The target is an Arf-GAP domain-containing protein from Kickxellomycotina, possibly just one domain of it.

Target sequence: MQERHEKILVAMTKEPANALCADCGQPGPRWASWNIGVFLCIRCSGFHRKMGTHISKVKSISLDVWTAEQIEAIQAKGNAKVNAQYNPNAELHPPPSGDREMEQYIRNKYERRLFMTQSSRVSTPTLTHPILNGSILGPMSMDLAGP

Starting minibinder: SSEEFDDLMSDILMALAVEGYSEEELAEVKRTMTPEDLREMRRRLRRRGLPMDSDNVAEVVKEMWEEKRRRQ

Co-folded model of the target and the binder:
């Protein structure tokens, strides 16, 4: 059971988006936040752990015991999907290089959710204003030009 | 409970990973760390009046692991 769960996780890390730490981009992540759904390097995993388990639940892909529910949770997401939600304009929010700055960056990303946009917070437009109901408004929308 | 043991093991492995332990060293710690070792780690922290944060856990576990290696 655990051998199969590890093979699933390792296979996921071979996908291009998951082959780099979701937060800093370091290659070869071997840790993950199973509730958020991202693969992380050791350093960023440490910063996730400091936020607390009410925000991020971190495990090693090879050394920790994963439940079937935890495997299903991370399979439903992955770095690309989570980053599209939490940091859709990644060019505007590049990761810093220093440890203290990186810790704050991770809190800003997941705890404070400062990099999210209105679109990234709502994957389906079921609760938005009628003008925003449906697909995201194109660049020609005069409402979008105003914010 | 076994969930509490797994969570505590995960905390220990993360603390040691941050301190630069290799994956091989982490796997060995996981393979050799017993429930008695976890109780001893908690006992050492309690005696020192230290909380179970990653820095304190890492320091105590390093001590215990080095003691084990010297006995071998």
């Amino acid at each position: 059971m655990q051998e199969r769960h590890e093979k699933i996780l390792v296979a996921m890390t071979k996908e291009p988006a998951n082959a780099l730490c979701a937060d800093c981009g370091q290659p070869g992540p071997r840790w993950a936040s199973w509730n958020i759904g991202v693969f992380l390097c050791i350093r960023c995993s440490g910063f996730h752990r400091k936020m607390g388990t009410h925000i991020s639940k971190v495990k090693s892909i090879s050394l920790d015991v994963w439940t079937a529910e935890q495997i299903e949770a991370i399979q439903a997401k992955g770095n690309a999907k989570v980053n599209a939600q939490y940091n859709p304009n990644a060019e505007l929010h590049p990761p810093p290089s220093g440890d203290r700055e990186m810790e704050q960056y991770i809190r800003n990303k997941y705890e404070r959710r400062l990099f999210m946009t209105q679109s990234s917070r709502v994957s389906t437009p079921t609760l938005t204003h009628p003008i925003l109901n449906g697909s995201i408004l194109g660049p020609m929308s005069m409402d979008l030009a105003g914010p | 409970s076994s969930e509490e043991f797994d969570d505590l093991m995960s905390d220990i492995l993360m603390a040691l990973a941050v301190e630069g332990y290799s994956e091989e060293e982490l796997a060995e710690v996981k393979r050799t760390m017993t429930p008695e070792d976890l109780r001893e780690m908690r006992r050492r922290l309690r005696r020192r009046g230290l909380p179970m944060d990653s820095d304190n856990v890492a320091e105590v576990v390093k001590e215990m692991w080095e003691e084990k290696r010297r006995r071998q």

All structures and binding effects here are model predictions, and experiments might show something different.

## Step 1: positions 18 and 26

Q: What do Val18→Leu and Leu26→Lys do to the starting binder?

A: They are predicted to weaken binding greatly, and the variant cannot be placed reliably on the target. Binder Val18, in helix 1, grazes target Ile42, while Leu26, in helix 2, rests against target Leu63. Lysine puts a charge into that hydrophobic pairing, a plausible cost, though either substitution could be responsible.

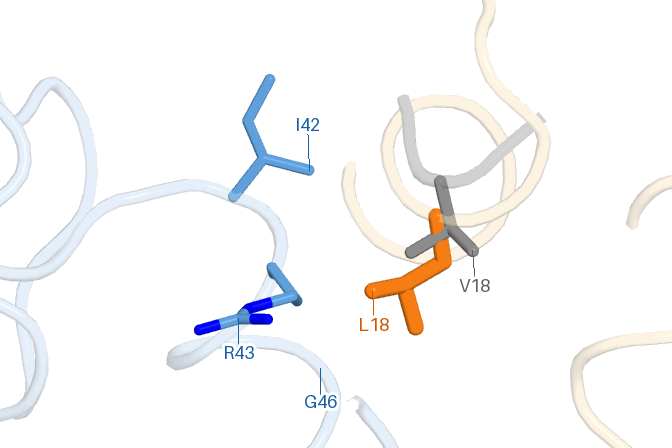
Val18→Leu laid onto the earlier pose near target Ile42, Arg43 and Gly46, with the old side chain gray, the new one orange and target residues blue. The close-ups each come from a single predicted structure, whose polar contacts are dashed; a bond that most other predictions lack is treated as absent in the text.

## Step 2: positions 14 and 54

Q: How does the binder fare with Met14→Leu and Ser54→Ala?

A: The pair brings a predicted gain and becomes the current lead. In helix 1, Leu14 keeps methionine's contacts with target Trp31, Ser45 and Arg49 and also reaches Val58, so a branched, less flexible hydrophobic side chain may fit better. Position 54, in helix 4, has no lasting target contact before or after, but its share cannot be separated out.

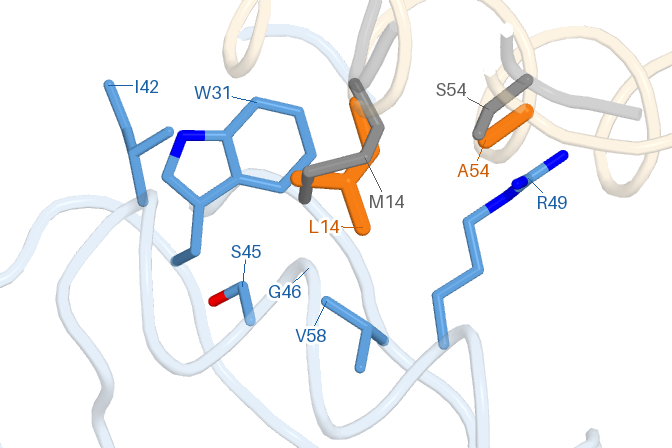
Met14→Leu and Ser54→Ala, with target Trp31, Ser45, Arg49 and Val58.

## Step 3: positions 17 and 23

Q: What follows from Ala17→Val with Glu23→Lys?

A: The calculation strongly disfavors them and finds no dependable binding arrangement. Binder Ala17, in helix 1, nestles against target Trp31 and Ile42, where valine may be too bulky. Glu23, in helix 2, forms a salt bridge with target Arg30, which lysine would be expected to repel.

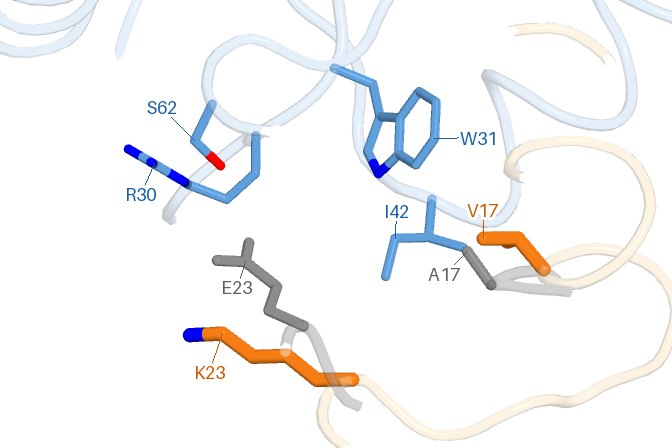
Ala17→Val and Glu23→Lys, with target Arg30, Trp31 and Ile42.

## Step 4: position 57

Q: What is the effect of Val57→Gln in helix 4?

A: It is predicted to boost binding, giving a new lead. Neither side chain stays in contact with the target, so the effect appears indirect. Binder Asp55 gains a salt bridge to target Arg49, while binder Asp11 loses its own bridge and close contact with that arginine, and Ala17 slips off target Trp31. The contacts do not show why this trade pays.

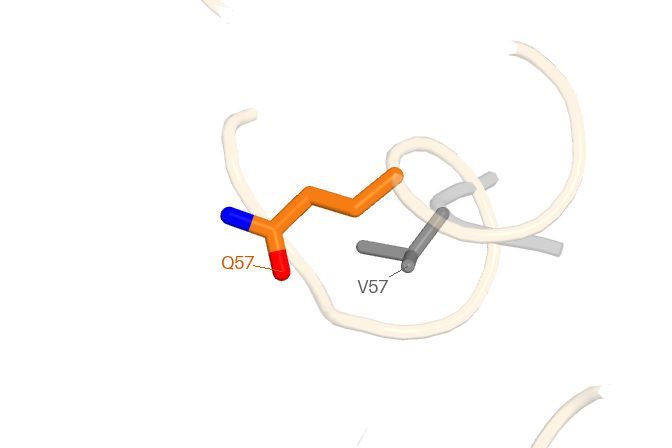
Val57→Gln, with no target residue close enough to draw.

## Step 5: positions 6 and 26

Q: What happens with Asp6→Lys and Leu26→Phe?

A: A large loss is predicted, and the binder's placement becomes uncertain. In the current lead, Asp6 in helix 1 only brushes target Val65, and Leu26 meets target Leu63. Phenylalanine is still hydrophobic, but its rigid ring may fit poorly. The charge reversal at position 6 could also contribute.

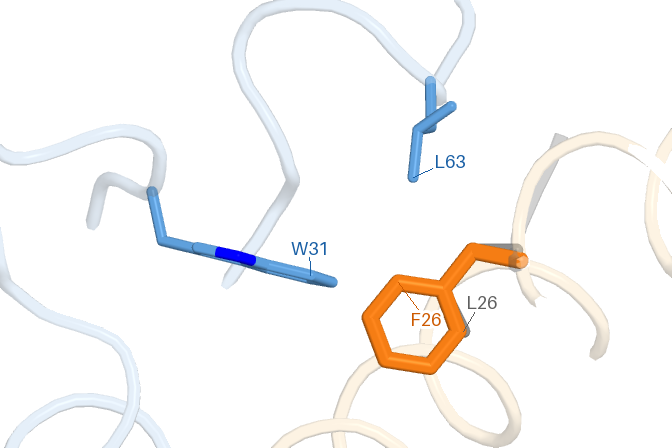
Leu26→Phe laid onto the earlier pose, near target Trp31 and Leu63.

## Step 6: positions 14 and 54

Q: How do Leu14→Arg and Ala54→Gln compare with the current lead?

A: They are predicted to diminish binding sharply, leaving no trustworthy model of the complex. Arginine would bring a positive charge into the space binder Leu14 fills among target Trp31, Ser45, Val58 and the likewise positive Arg49. That seems the likelier problem, as binder Ala54 only skims Arg49.

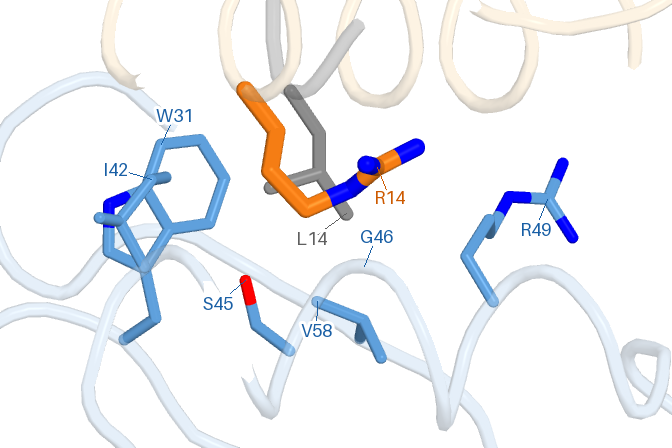
Leu14→Arg among target Trp31, Ser45, Arg49 and Val58.

## Step 7: position 17

Q: What does Ala17→Leu do alone?

A: It produces a large predicted loss, with no reliable fit to the target. Binder Ala17 sits against target Ile42 in the current lead. Since both side chains are nonpolar, the likely trouble is size: helix 1 may lie too close to the target to admit leucine.

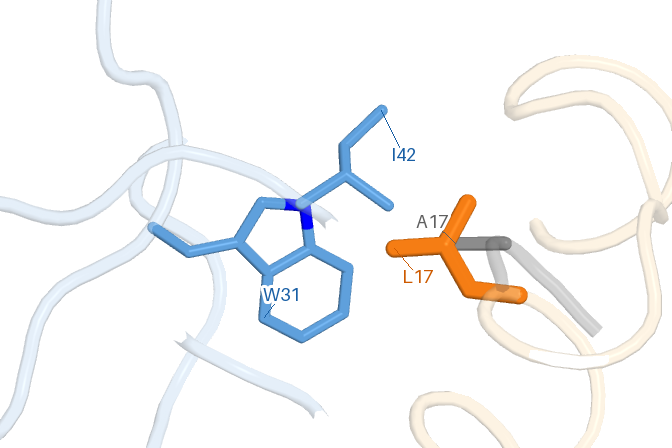
Ala17→Leu beside target Trp31 and Ile42.

## Step 8: positions 26 and 27

Q: What comes of Leu26→Pro with Ala27→Leu in helix 2?

A: The pair is disfavored by the calculation. Pro26 keeps only a glancing contact with target Leu63, while Leu27 moves up from alanine's light touch to rest against it. Binder Ala17 regains target Trp31, and binder Glu23 leans on target Arg30 and hydrogen-bonds to Trp31. These additions do not compensate, perhaps because proline, lacking a backbone NH, strains the helix.

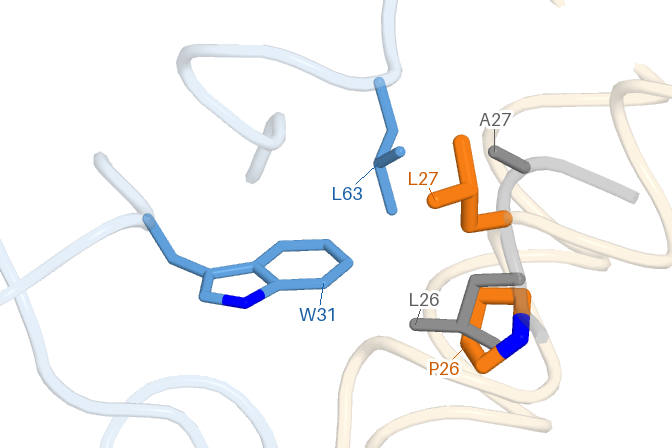
Leu26→Pro and Ala27→Leu near target Trp31 and Leu63.

## Step 9: positions 11 and 15

Q: How do Asp11→Gln and Ala15→Val in helix 1 fare?

A: They are predicted to strengthen binding, and both carry forward in the new lead. Gln11 only grazes target Arg49, as Asp11 has since step 4, so the lost charge may matter little. Val15 settles against Arg49, which alanine scarcely reached, plausibly using the arginine's hydrocarbon stem. Binder Ala17 also recovers target Trp31, and Val18 closes on target Ile42. This suggests a better-seated helix, though neither substitution can claim sole credit.

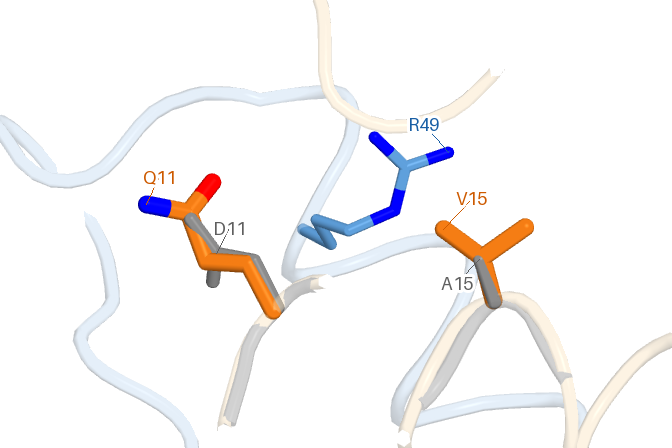
Asp11→Gln and Ala15→Val beside target Arg49.

## Step 10: positions 18 and 27

Q: What about Val18→Ile with Ala27→Asp?

A: The result is a predicted loss. Binder Ile18 still meets target Ile42, and Asp27 remains at the fringe of target Leu63, but binder Ala17 loses target Trp31. The larger isoleucine may nudge helix 1 outward, or aspartate may sit poorly near a hydrophobic side chain.

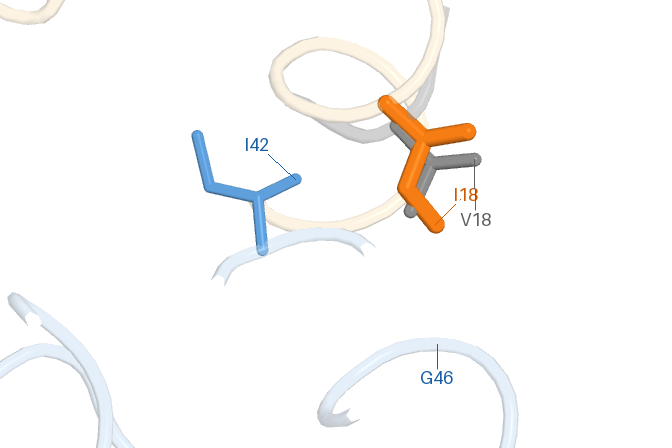
Val18→Ile near target Ile42 and Gly46.

## Step 11: positions 17 and 30

Q: What do Ala17→Trp and Lys30→Tyr do together?

A: They are predicted to weaken binding severely, and no convincing complex emerges. Tryptophan probably overfills the space binder Ala17 occupies against target Trp31 and Ile42. Binder Lys30, in helix 2, lies along target Leu63 and hydrogen-bonds to its backbone, a dual role that a stiff tyrosine may be unable to copy.

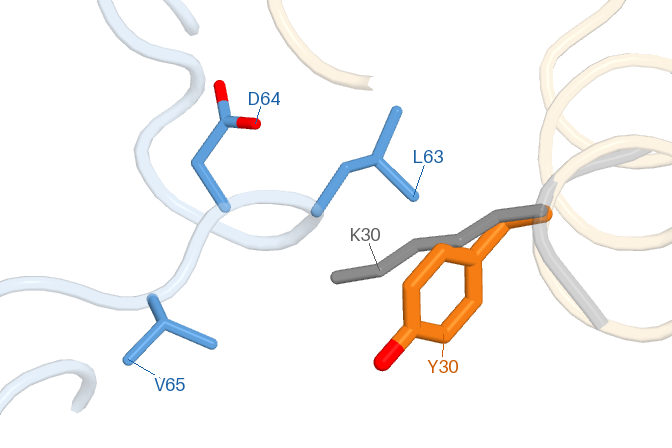
Lys30→Tyr laid onto the earlier pose, near target Leu63, Asp64 and Val65.

## Step 12: position 17

Q: How does Ala17→Phe fare by itself?

A: It is strongly disfavored by the calculation, which cannot settle on a binding position. An aromatic ring could in principle suit target Trp31 and Ile42, but as with leucine, there seems to be room for little beyond alanine's methyl group.

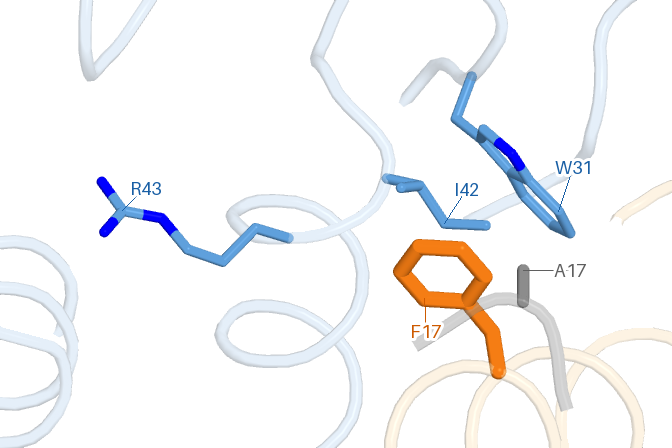
Ala17→Phe near target Trp31, Ile42 and Arg43.

## Step 13: positions 15 and 23

Q: What is the result of Val15→Leu with Glu23→Asp?

A: A large loss is predicted. Binder Leu15 still rests on target Arg49, and Asp23 keeps the salt bridge to target Arg30, so the contacts do not explain it. Even substitutions that preserve chemistry and partners can be costly in the model.

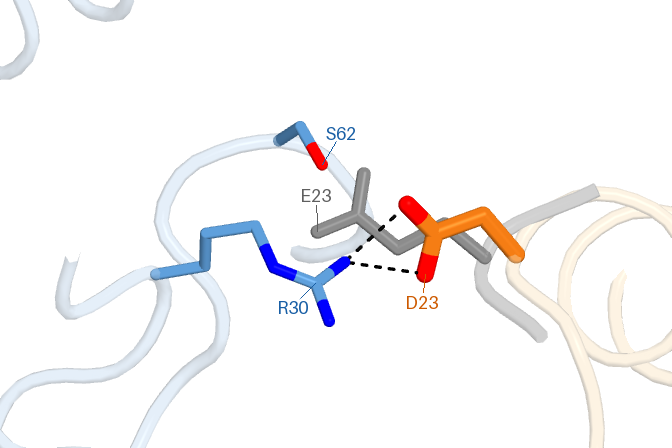
Glu23→Asp near target Arg30 and Ser62.

## Step 14: positions 14 and 15

Q: What happens when Leu14→Arg accompanies Val15→Ala?

A: They are predicted to diminish binding greatly, with the binder's position left unresolved. Arginine again replaces the leucine lodged among target Trp31, Ser45, Arg49 and Val58, while alanine shortens the neighbor that rests on Arg49. The echo of step 6 casts suspicion on Arg14, although it is unaccompanied in neither step.

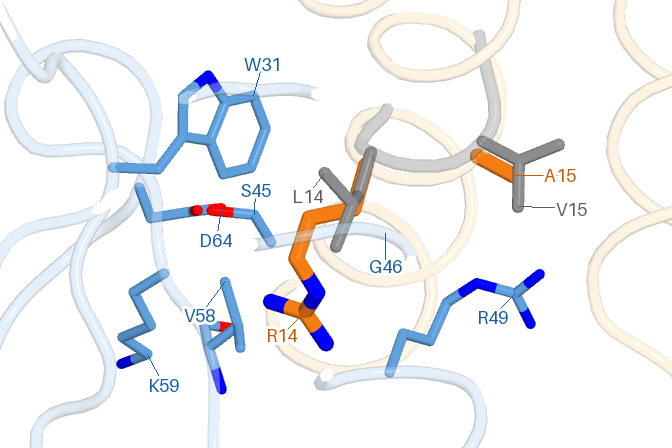
Leu14→Arg and Val15→Ala laid onto the earlier pose, near target Trp31, Ser45, Arg49 and Val58.

## Step 15: position 17

Q: What does Ala17→Leu do in the current lead, which now has Gln11 and Val15?

A: It again brings a large predicted loss and no credible placement. Binder Ala17 now touches both target Trp31 and Ile42, and the changes from step 9 apparently open no extra room.

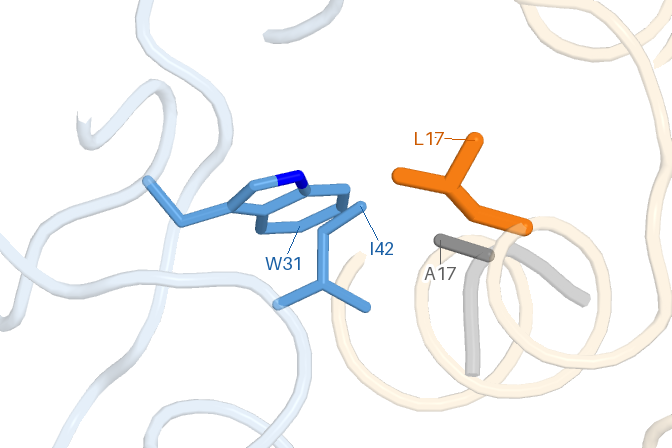
Ala17→Leu with target Trp31 and Ile42.

## Step 16: position 5

Q: What is the effect of Phe5→Trp in helix 1?

A: Predicted binding is essentially unchanged, and the current lead keeps Phe5. Neither ring engages the target consistently. Binder Leu14 picks up target Gly46, while binder Lys30 no longer lies snugly along target Leu63, shifts that may offset each other.

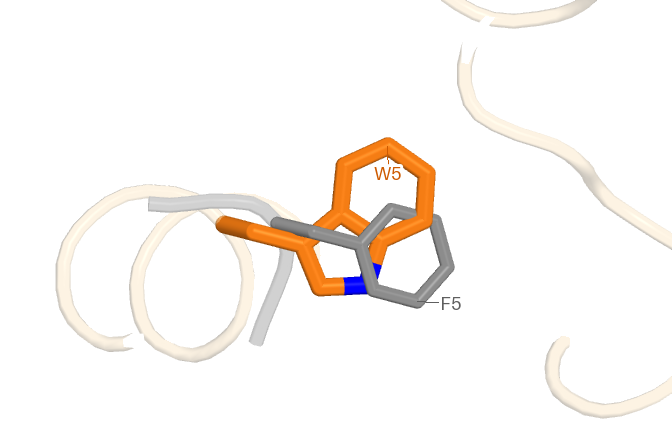
Phe5→Trp, with no target residue near enough to show.

## Step 17: positions 10 and 54

Q: How do Ser10→Gln and Ala54→Thr fare?

A: The calculation heavily disfavors them and yields no reliable bound structure. Binder Ser10, in helix 1, hydrogen-bonds to target Asp64, and glutamine may be too long to preserve that geometry. Ala54 lies at the edge of target Arg49, and threonine, a poorer helix former, could also contribute.

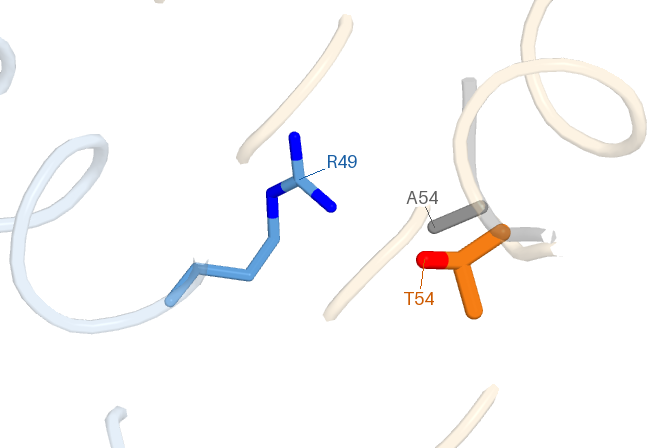
Ala54→Thr laid onto the earlier pose, near target Arg49.

## The overall best design

The design from step 9 is the best, combining Asp11→Gln, Met14→Leu, Ala15→Val, Ser54→Ala and Val57→Gln. It is predicted to bind far better than the start, with a confidently modelled interface.

Final sequence: SSEEFDDLMSQILLVLAVEGYSEEELAEVKRTMTPEDLREMRRRLRRRGLPMDADNQAEVVKEMWEEKRRRQ

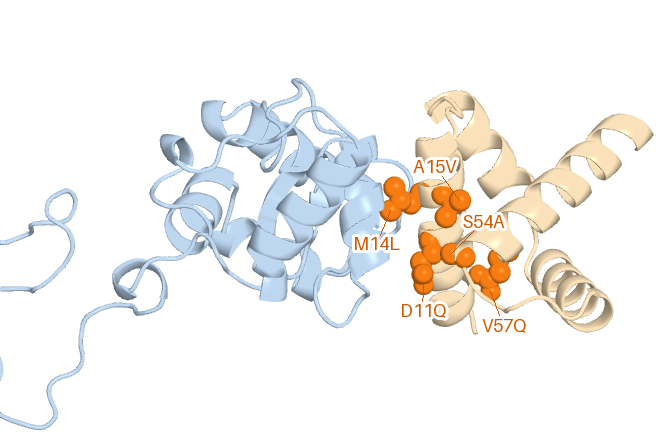
The final complex, with the target pale blue, the binder pale orange and side chains that differ from the start as orange spheres.

## What this target wants

The predictions favor a closely fitted, largely nonpolar face on binder helix 1. Leu14 sits among target Trp31, Ser45, Arg49 and Val58, with valines at binder positions 15 and 18 against target Arg49 and Ile42, respectively. The clearest preference is for tiny alanine at position 17, facing target Trp31 and Ile42. In helix 2, Leu26 and Lys30 cover target Leu63, the lysine also bonding to its backbone.

Polar partners complete the favored interface: binder Ser10 for target Asp64, Glu23 for target Arg30, and Asp55 for target Arg49. That last bridge appears with Gln57, which itself makes no lasting target contact.

The calculations argue most firmly against bulk at position 17. They also caution against arginine at 14, a shorter or positive side chain at 23, and lysine, phenylalanine or proline at 26. Replacing Ser10 or Lys30, or enlarging Val15 or Val18, looks risky too, though these further warnings all rest on paired substitutions.